Designing an antibody Fv against a Pedobacter DUF2007 domain-containing protein

Target sequence: MKNDSGRLVQVFSGDVWKAKMIESMFLEHDLPCMVKNEHMSSIESPAVSAGGFNAAEVWVAAENAELAGQLVQEFFS

Starting Fv: VH: QVQLQESGAEVMKPGASVKISCKATGYTFTRYYIEWMKQRPGGGLEYIGEIKMSDGYTYYNEKFKGKATFTADTSSNTAYMQLSSLTSEDSAVYYCARFGFSFSYWGQGTTLTVSS VL: DIELTQSPATLSVTPGDSVSLSCRASQSVSKFLHWYQQKSHEPPRLLIKYATESASGIPSRFSGSGSGTDFTLSINSVETEDFGMYFCGQRFSSPITFGGGTKLEIK

Folding the sequences together gives this model.
Amino acid sequence: MKNDSGRLVQVFSGDVWKAKMIESMFLEHDLPCMVKNEHMSSIESPAVSAGGFNAAEVWVAAENAELAGQLVQEFFS
Amino acid sequence: QVQLQESGAEVMKPGASVKISCKATGYTFTRYYIEWMKQRPGGGLEYIGEIKMSDGYTYYNEKFKGKATFTADTSSNTAYMQLSSLTSEDSAVYYCARFGFSFSYWGQGTTLTVSS
Amino acid sequence: DIELTQSPATLSVTPGDSVSLSCRASQSVSKFLHWYQQKSHEPPRLLIKYATESASGIPSRFSGSGSGTDFTLSINSVETEDFGMYFCGQRFSSPITFGGGTKLEIK
């Protein structure tokens, strides 16, 4: 359904370096995404936690969320 | 096909600055990071840092803060690294590389020699 | 910084031999460990990504195994074009770091 055109869904939250890998993986699958908090200082980011406050986040359009979520789970599990 | 072409070898005096270029072809330049690496004689590789072409964000390995500065010209698909206050410890081969999930593309390397 | 220790430093073999190269990380890097080949006067070439996956165009005689802190690159039946340097590199955490390398040379 395209009723939520433009709505974004979070598919990853965690370490900025892993978010960078996911962004690159989505690019190679021609899967647009938005990365938030990616510019938190990664050399100081032992305090950045998966799913927590100040985590880097990867978001995709709702129509792509199932594929994107599957890709993330299969790679990082 | 992806290619990264670096500028030619440089011979520099201590205290000088040098600017190494990395021209990208065969892909959408603004959608990728460019990473920079240093390789001294004897083969050790060090990551200097990276620049994200979509927004110009730079990250520097702490070891190279104040030594290296990254810039880019998106109209010419070219990334640059400037090295300042050169010493003999800066003598090395310098690589640019395009970061990717599945693929790693490297420039041919730029040899820098710093000597009196 | 995560330190990667490669062993042995040099490995002398005859073409046709099978060999294993070790890379050990000072702390877990999960599967985010890559193997590179570098021949004289050339940039590194990606061989194995994410510990076990062959990069595009890499001969099947190259394989990778391991996760966490202990990783192995295996070369079945070394060929003459395989001689050169082999590096591991981690992309688990900043800064990206590399091992000191293993030189594969002809006996």
């Amino acid at each position: 359904m395209k009723n939520d055109s433009g709505r974004l869904v979070q598919v990853f939250s965690g370490d900025v370096w892993k978010a960078k890998m996911i962004e690159s993986m989505f690019l190679e699958h021609d899967l647009p995404c938005m990365v938030k908090n990616e510019h938190m200082s990664s050399i100081e980011s032992p305090a950045v936690s998966a799913g927590g406050f100040n985590a880097a986040e990867v978001w995709v359009a709702a129509e792509n969320a199932e594929l994107a979520g599957q890709l993330v789970q299969e790679f990082f599990s | 096909q992806v290619q990264l072409q670096e500028s030619g070898a440089e011979v520099m005096k201590p205290g000088a600055s040098v600017k190494i270029s990395c021209k990208a072809t065969g892909y959408t330049f603004t959608r990728y990071y460019i990473e920079w690496m240093k390789q001294r004689p004897g083969g050790g590789l060090e990551y200097i840092g990276e620049i994200k072409m979509s927004d110009g964000y730079t990250y520097y390995n702490e070891k190279f803060k104040g030594k290296a500065t990254f810039t880019a010209d998106t109209s010419s698909n070219t990334a640059y690294m400037q090295l300042s206050s050169l010493t003999s410890e800066d003598s090395a081969v310098y690589y640019c590389a395009r970061f990717g999930f599945s693929f790693s593309y490297w420039g041919q390397g730029t040899t820098l020699t710093v000597s009196s | 910084d995560i330190e990667l220790t490669q062993s042995p430093a040099t490995l002398s073999v005859t073409p046709g031999d099978s060999v294993s190269l070790s890379c050990r990380a000072s702390q877990s890097v999960s599967k985010f460990l890559h193997w590179y080949q570098q021949k004289s006067h050339e940039p590194p070439r990606l061989l194995i990504k994410y510990a076990t996956e062959s990069a595009s165009g890499i001969p099947s005689r190259f394989s990778g195994s391991g996760s966490g802190t202990d990783f192995t690159l295996s070369i079945n039946s070394v060929e003459t074009e395989d001689f050169g340097m082999y590096f591991c590199g981690q992309r688990f955490s900043s800064p990206i770091t590399f091992g000191g390398g293993t030189k594969l040379e002809i006996k």

The site is mostly helical. The target's W17, K18, K20, M21, E23, S24, M25, L27 and E28 form one stretch, joined by E74 to F76 near the C-terminus and by strand and loop residues such as D15, N37 and E38. Numbering runs sequentially along each chain and follows no antibody scheme. Every structure and outcome here is a computed prediction, untested by experiment.

1. Q: What verdict would you give light-chain S94K, in CDR-L3, for binding the target? A: Very unfavourable; predicted binding goes far down. The serine lies against the target's W17, and with lysine the Fv can no longer be placed reliably. A long, positive side chain may be unwelcome so near the target's K18 and K20. The starting design stays.

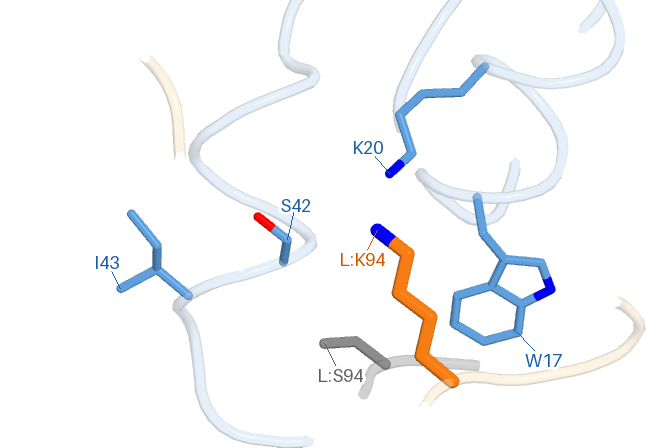
Light-chain S94K near the target's W17 and K20, with the old side chain gray, the new one orange and target residues blue. In every panel, a dashed line is a polar contact in that particular model; the text follows the consensus of the predictions, so the two can differ.

2. Q: How does heavy-chain S102R, in CDR-H3, look for binding? A: Poor; modelled binding deteriorates. Serine hydrogen-bonds to the target's E28 through both backbone and side chain. Arginine keeps the backbone bond and reaches the target's H29, but its side chain merely rests against E28, forming no salt bridge. Contacts with the target's K18 and K20 also fade. A small, well-placed hydroxyl seems more useful than an opposite charge, and serine stays.

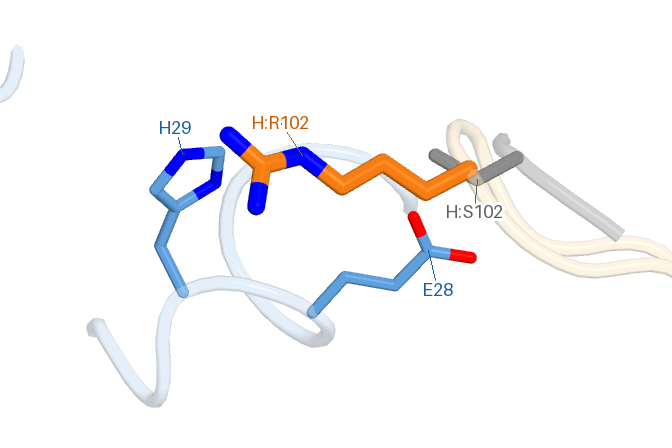
Heavy-chain S102R with the target's E28 and H29.

3. Q: Is light-chain K31Y, in CDR-L1, an upgrade? A: No, a large predicted downgrade. Lysine donates a hydrogen bond to the backbone of the target's F75, and with tyrosine the binding arrangement becomes uncertain. Exposed carbonyls at a helix's C-terminal end generally welcome a positive group, which may be why lysine suits this spot. It is kept.

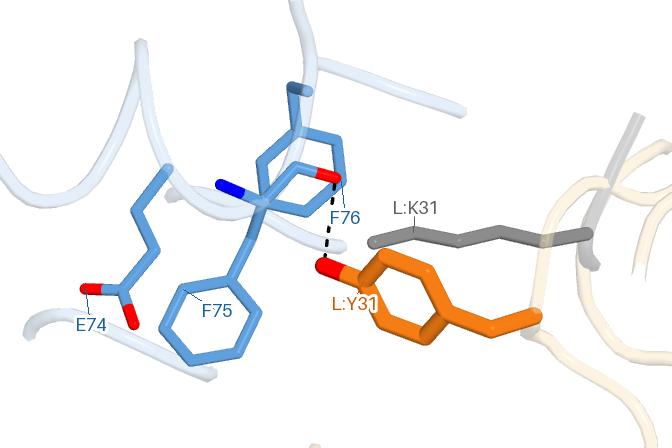
Light-chain K31Y beside the target's E74, F75 and F76.

4. Q: What is your verdict on light-chain F32E, next door in CDR-L1? A: Unfavourable; computed binding goes down. Phenylalanine touches the target's M21 and F75, whereas glutamate reaches only F75. Heavy-chain F99 also loses its hold on the target's K20, M21 and S24. Putting a charge against this greasy patch probably loosens the surrounding fit, so the change is dropped.

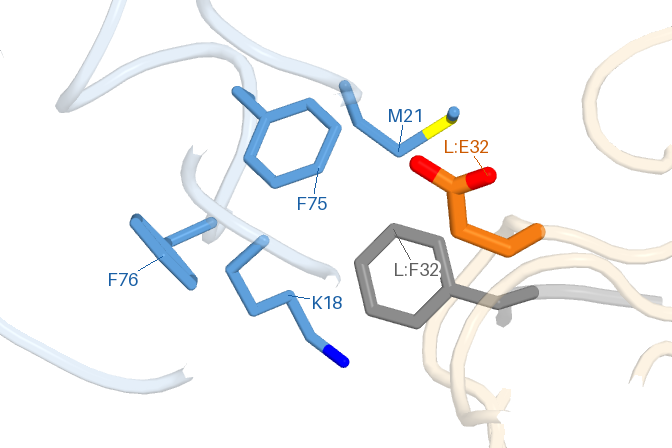
Light-chain F32E with the target's K18, M21, F75 and F76.

5. Q: How does heavy-chain F99L + G100E, in CDR-H3, look? A: Promising: predicted binding improves. Leucine only grazes the target's M21, where phenylalanine covered K20, M21 and S24. Glutamate, however, turns glycine's faint contact into a hydrogen bond with the target's S24, and heavy-chain F101 and F103 settle against its E28. The loop may sit better overall, although neither change can be credited alone. This becomes the best design so far.

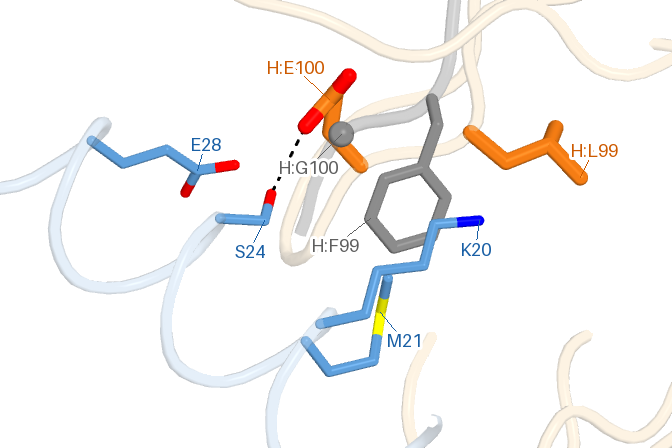
Heavy-chain F99L + G100E with the target's K20, M21, S24 and E28.

6. Q: Is heavy-chain R31Q + light-chain F32Y, one change in each CDR1, an upgrade? A: No, a steep downgrade in the prediction. The arginine only brushes the target's L27, while the phenylalanine rests on its F75. The variant has no dependable placement. An added hydroxyl might disturb the aromatic contact, but the glutamine could also be responsible. Neither is kept.

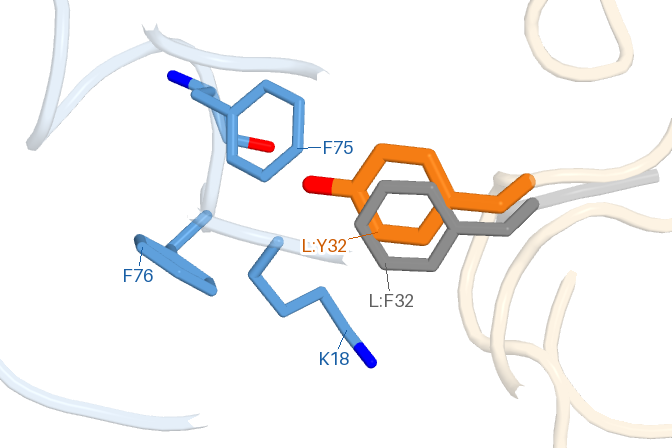
Light-chain F32Y, laid onto the earlier design's pose, with the target's K18, F75 and F76.

7. Q: What verdict would you give heavy-chain L99F + S102T, both in CDR-H3? A: Very unfavourable; modelled binding falls sharply. Phenylalanine regains the target's K20, M21 and S24, and threonine preserves serine's bonds to its E28. Yet heavy-chain E100 loses the target's S24, heavy-chain F103 leaves E28, and light-chain F92 loses its backbone bond to the target's K18. Extra bulk may unseat the neighbours, so richer local contact need not help. Both changes are dropped.

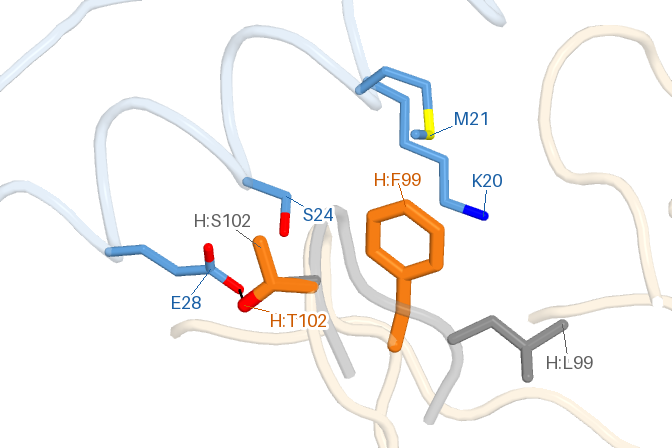
Heavy-chain L99F + S102T with the target's K20, M21, S24 and E28.

8. Q: How does heavy-chain F101M, in the middle of CDR-H3, look? A: Poor; expected binding deteriorates. Methionine touches the target's S24, M25, E28 and F75, as phenylalanine does, and adds M21. But the backbone hydrogen bond to S24 goes, as do the bond from heavy-chain E100 to S24 and the salt bridge from heavy-chain E35 to the target's K20. A flexible chain may brace the loop less well than a ring. The change is not kept.

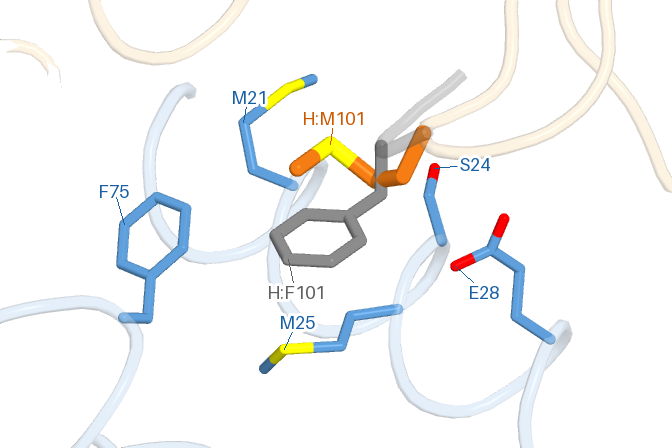
Heavy-chain F101M with the target's M21, S24, M25, E28 and F75.

9. Q: Is heavy-chain F101H an upgrade? A: Yes, a predicted upgrade. Histidine keeps the backbone bond to the target's S24 and the contacts with its S24, M25, E28 and F75. Elsewhere, heavy-chain Y47 meets the target's W17, and light-chain F32 gains its K18 and F76. A smaller, more polar ring plausibly suits this partly polar surface and lets the Fv settle closer. This is now the best design so far.

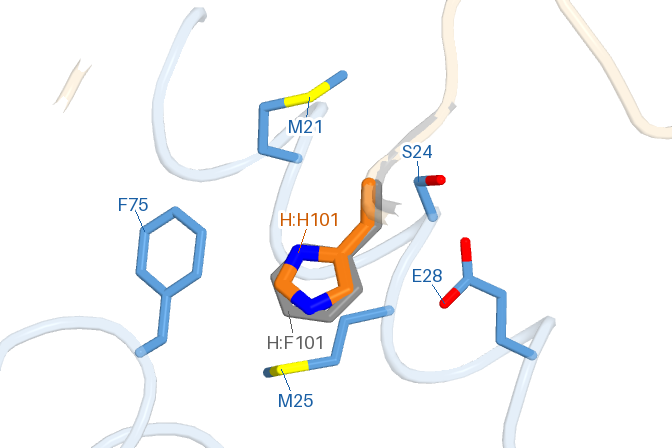
Heavy-chain F101H with the target's M21, S24, M25, E28 and F75.

10. Q: What is your verdict on heavy-chain L99R + light-chain S94I, one in each CDR3? A: Very unfavourable; computed binding drops a long way. Arginine swaps a faint touch on the target's M21 for a hydrogen bond to its S24, and isoleucine stays against its W17. The Fv shifts, breaking the hydrogen bond from heavy-chain E100 to S24 and the salt bridge from heavy-chain E35 to the target's K20. Arginine may compete with both, though isoleucine's share is unknown. Neither is carried forward.

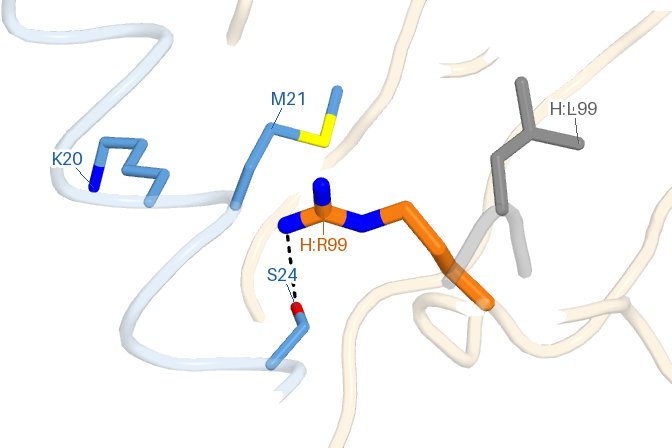
Heavy-chain L99R with the target's K20, M21 and S24.

11. Q: How does heavy-chain H101K + light-chain F92W, again in the CDR3 loops, look? A: Very poor; predicted binding deteriorates greatly. Tryptophan holds the target's K18 as phenylalanine does, but lysine retains only its F75, giving up S24, M25 and E28. The Fv moves, and despite some new contacts the salt bridge from heavy-chain E35 to the target's K20 breaks. Losing the ring at heavy-chain 101 is the likelier cause, echoing step 8, though it is not isolated. Both are dropped.

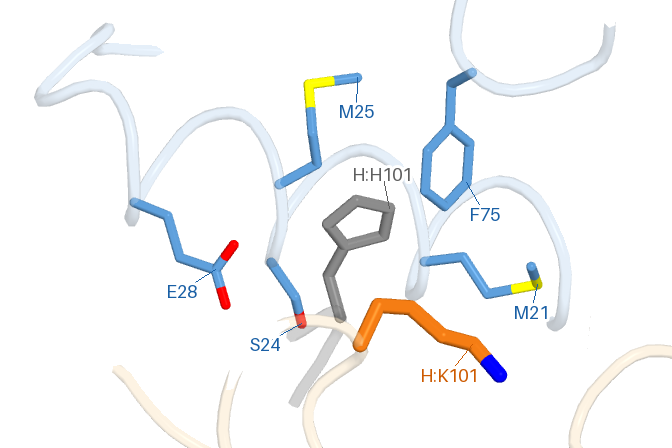
Heavy-chain H101K with the target's M21, S24, M25, E28 and F75.

12. Q: Is heavy-chain K52M + F103M, in CDR-H2 and CDR-H3, an upgrade? A: No, a large modelled downgrade. The lysine forms salt bridges with the target's E23 and E38, and the phenylalanine leans on its E28. With both replaced, no trustworthy arrangement emerges. Methionine has roughly lysine's length without its charge, so lost pairing with the acids is a reasonable suspicion, though F103M may contribute. Neither stays.

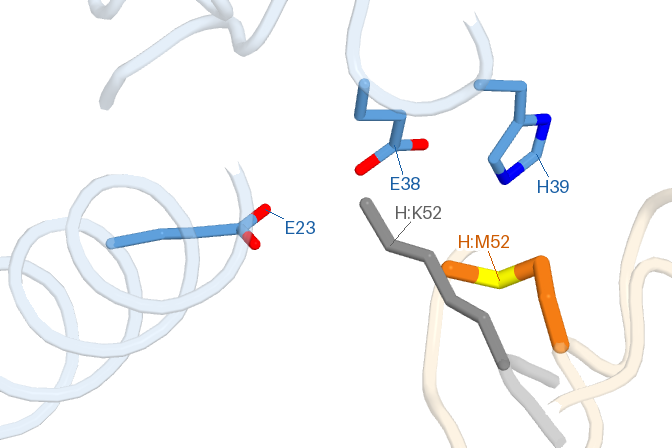
Heavy-chain K52M with the target's E23, E38 and H39.

13. Q: What verdict would you give heavy-chain L99M + light-chain R91M, one in each CDR3? A: Favourable; predicted binding goes up. The leucine grazes the target's M21 and the arginine lies against it, whereas both methionines reach its W17. Light-chain S94 also gains a hydrogen bond to the target's D15. The pair probably gives the tryptophan a better nonpolar cradle while removing a positive charge that began close to the target's K20. Together they make the best design so far.

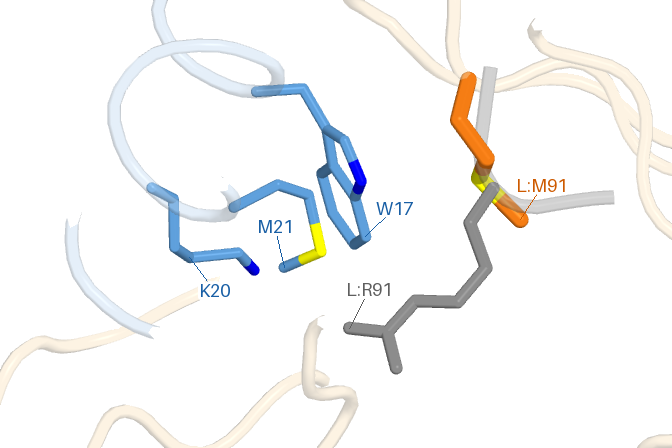
Light-chain R91M with the target's W17, K20 and M21.

14. Q: How does heavy-chain K52Y + light-chain F92N, in CDR-H2 and CDR-L3, look? A: Very poor; expected binding falls steeply. Tyrosine trades the salt bridge with the target's E23 for a hydrogen bond to the backbone of its V35. Asparagine keeps the backbone bond to the target's K18 but loses the ring's contact with it. The Fv shifts, and heavy-chain Y33 loses its bond to E23. Either loss could matter, and the new hydrogen bonds apparently cannot compensate. Both changes are dropped.

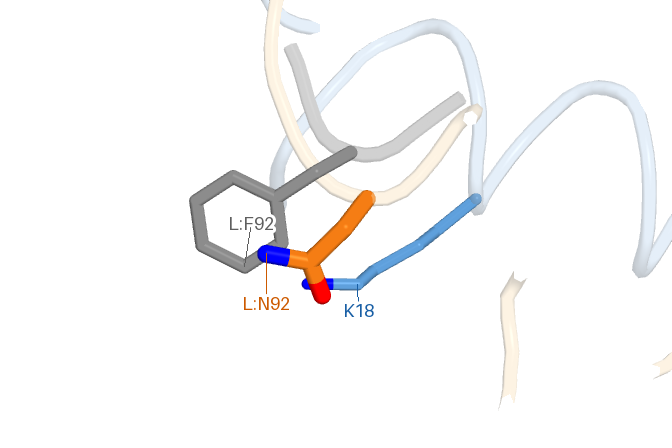
Light-chain F92N with the target's K18.

15. Q: Is light-chain F92Y an upgrade? A: No, more of a sidegrade, with predicted binding about level. Tyrosine keeps the backbone hydrogen bond to the target's K18 and lies along that residue just as phenylalanine does. The ring seems to do the work, since the hydroxyl finds no partner on the target. Phenylalanine stays.

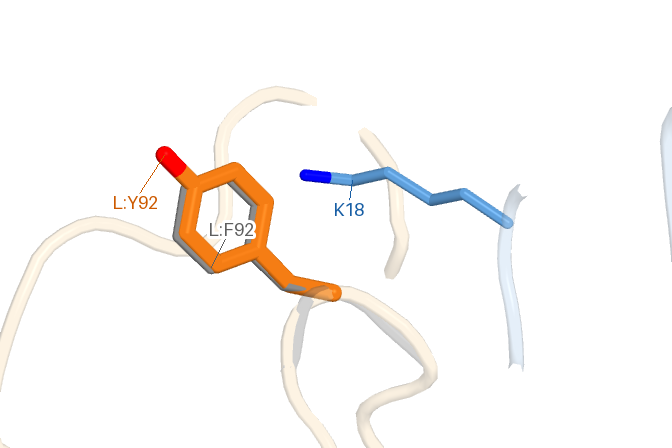
Light-chain F92Y with the target's K18.

16. Q: What is your verdict on light-chain K31E + F92R, in CDR-L1 and CDR-L3? A: Very unfavourable; computed binding plunges. The lysine bonds to the backbone of the target's F75 and S77 and touches its F76, while the phenylalanine holds its K18. The variant cannot be positioned with confidence. Glutamate would face carbonyl oxygens and arginine a like charge, so either could be repelled. Neither is kept.

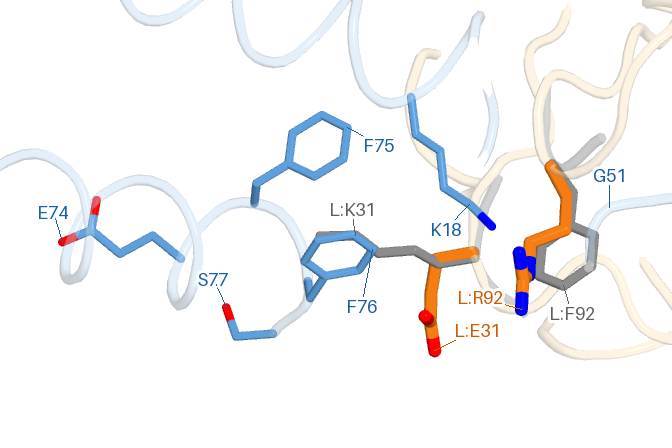
Light-chain K31E + F92R, laid onto the earlier design's pose, with the target's K18, F75, F76 and S77.

17. Q: How does heavy-chain Y32I + light-chain I96S, in CDR-H1 and CDR-L3, look? A: Very poor; modelled binding deteriorates badly. Tyrosine rests on the target's L27, while the new isoleucine finds no lasting contact. Serine still touches the target's W17 but offers less nonpolar surface. The Fv shifts, and heavy-chain Y33 and K52 lose their bonds to the target's E23. Shrinking supports at both ends of the helix may let it slide, though their effects cannot be separated. Both are dropped.

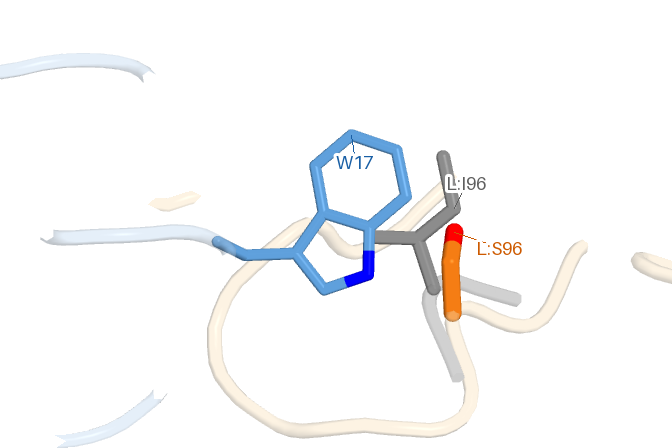
Light-chain I96S with the target's W17.

The best design overall comes from step 13. It differs from the start by heavy-chain F99M + G100E + F101H and light-chain R91M. Its predicted binding is far better than the starting design's, and its interface is modelled with confidence.

Final Fv: VH: QVQLQESGAEVMKPGASVKISCKATGYTFTRYYIEWMKQRPGGGLEYIGEIKMSDGYTYYNEKFKGKATFTADTSSNTAYMQLSSLTSEDSAVYYCARMEHSFSYWGQGTTLTVSS VL: DIELTQSPATLSVTPGDSVSLSCRASQSVSKFLHWYQQKSHEPPRLLIKYATESASGIPSRFSGSGSGTDFTLSINSVETEDFGMYFCGQMFSSPITFGGGTKLEIK

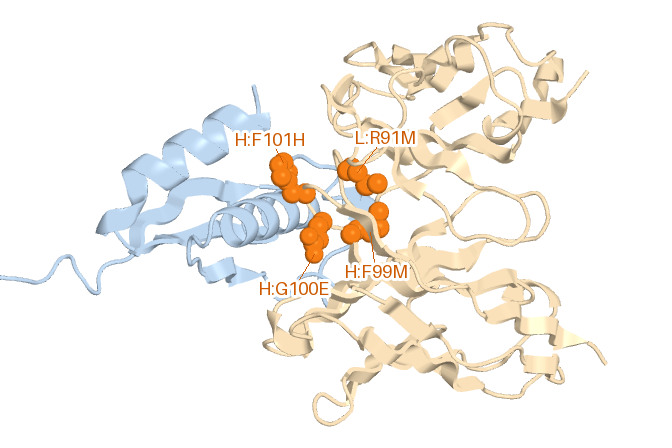
The final complex, with the target pale blue, the binder pale orange and side chains that differ from the start as orange spheres.

What does this target want from a binder? The predictions favor a largely nonpolar cradle for its W17, built from heavy-chain Y47 and M99 and light-chain M91 and I96, with a small light-chain S94 bonding to its D15. They favor matched charges: heavy-chain E35 and E50 for the target's K20, heavy-chain K52 for its E23, and light-chain K31 for the backbone at its C-terminus.

In CDR-H3 they favor a compact ring at heavy-chain 101, histidine over phenylalanine, and serine at 102, holding the target's S24 and E28. Heavy-chain E100 belongs to an improved pair, but is not among the final design's main contacts. Rings also suit heavy-chain 32 against the target's L27, light-chain 32 against its F75 and F76, and light-chain 92 along its K18, where phenylalanine and tyrosine do about equally well.

The predictions argue against new positive charges near the target's W17, K18 and K20, an acid at light-chain 32, long flexible side chains at heavy-chain 101 or 102, and removing the lysine at light-chain 31 or heavy-chain 52. Preferences drawn only from paired changes, including that for heavy-chain K52, remain the least certain.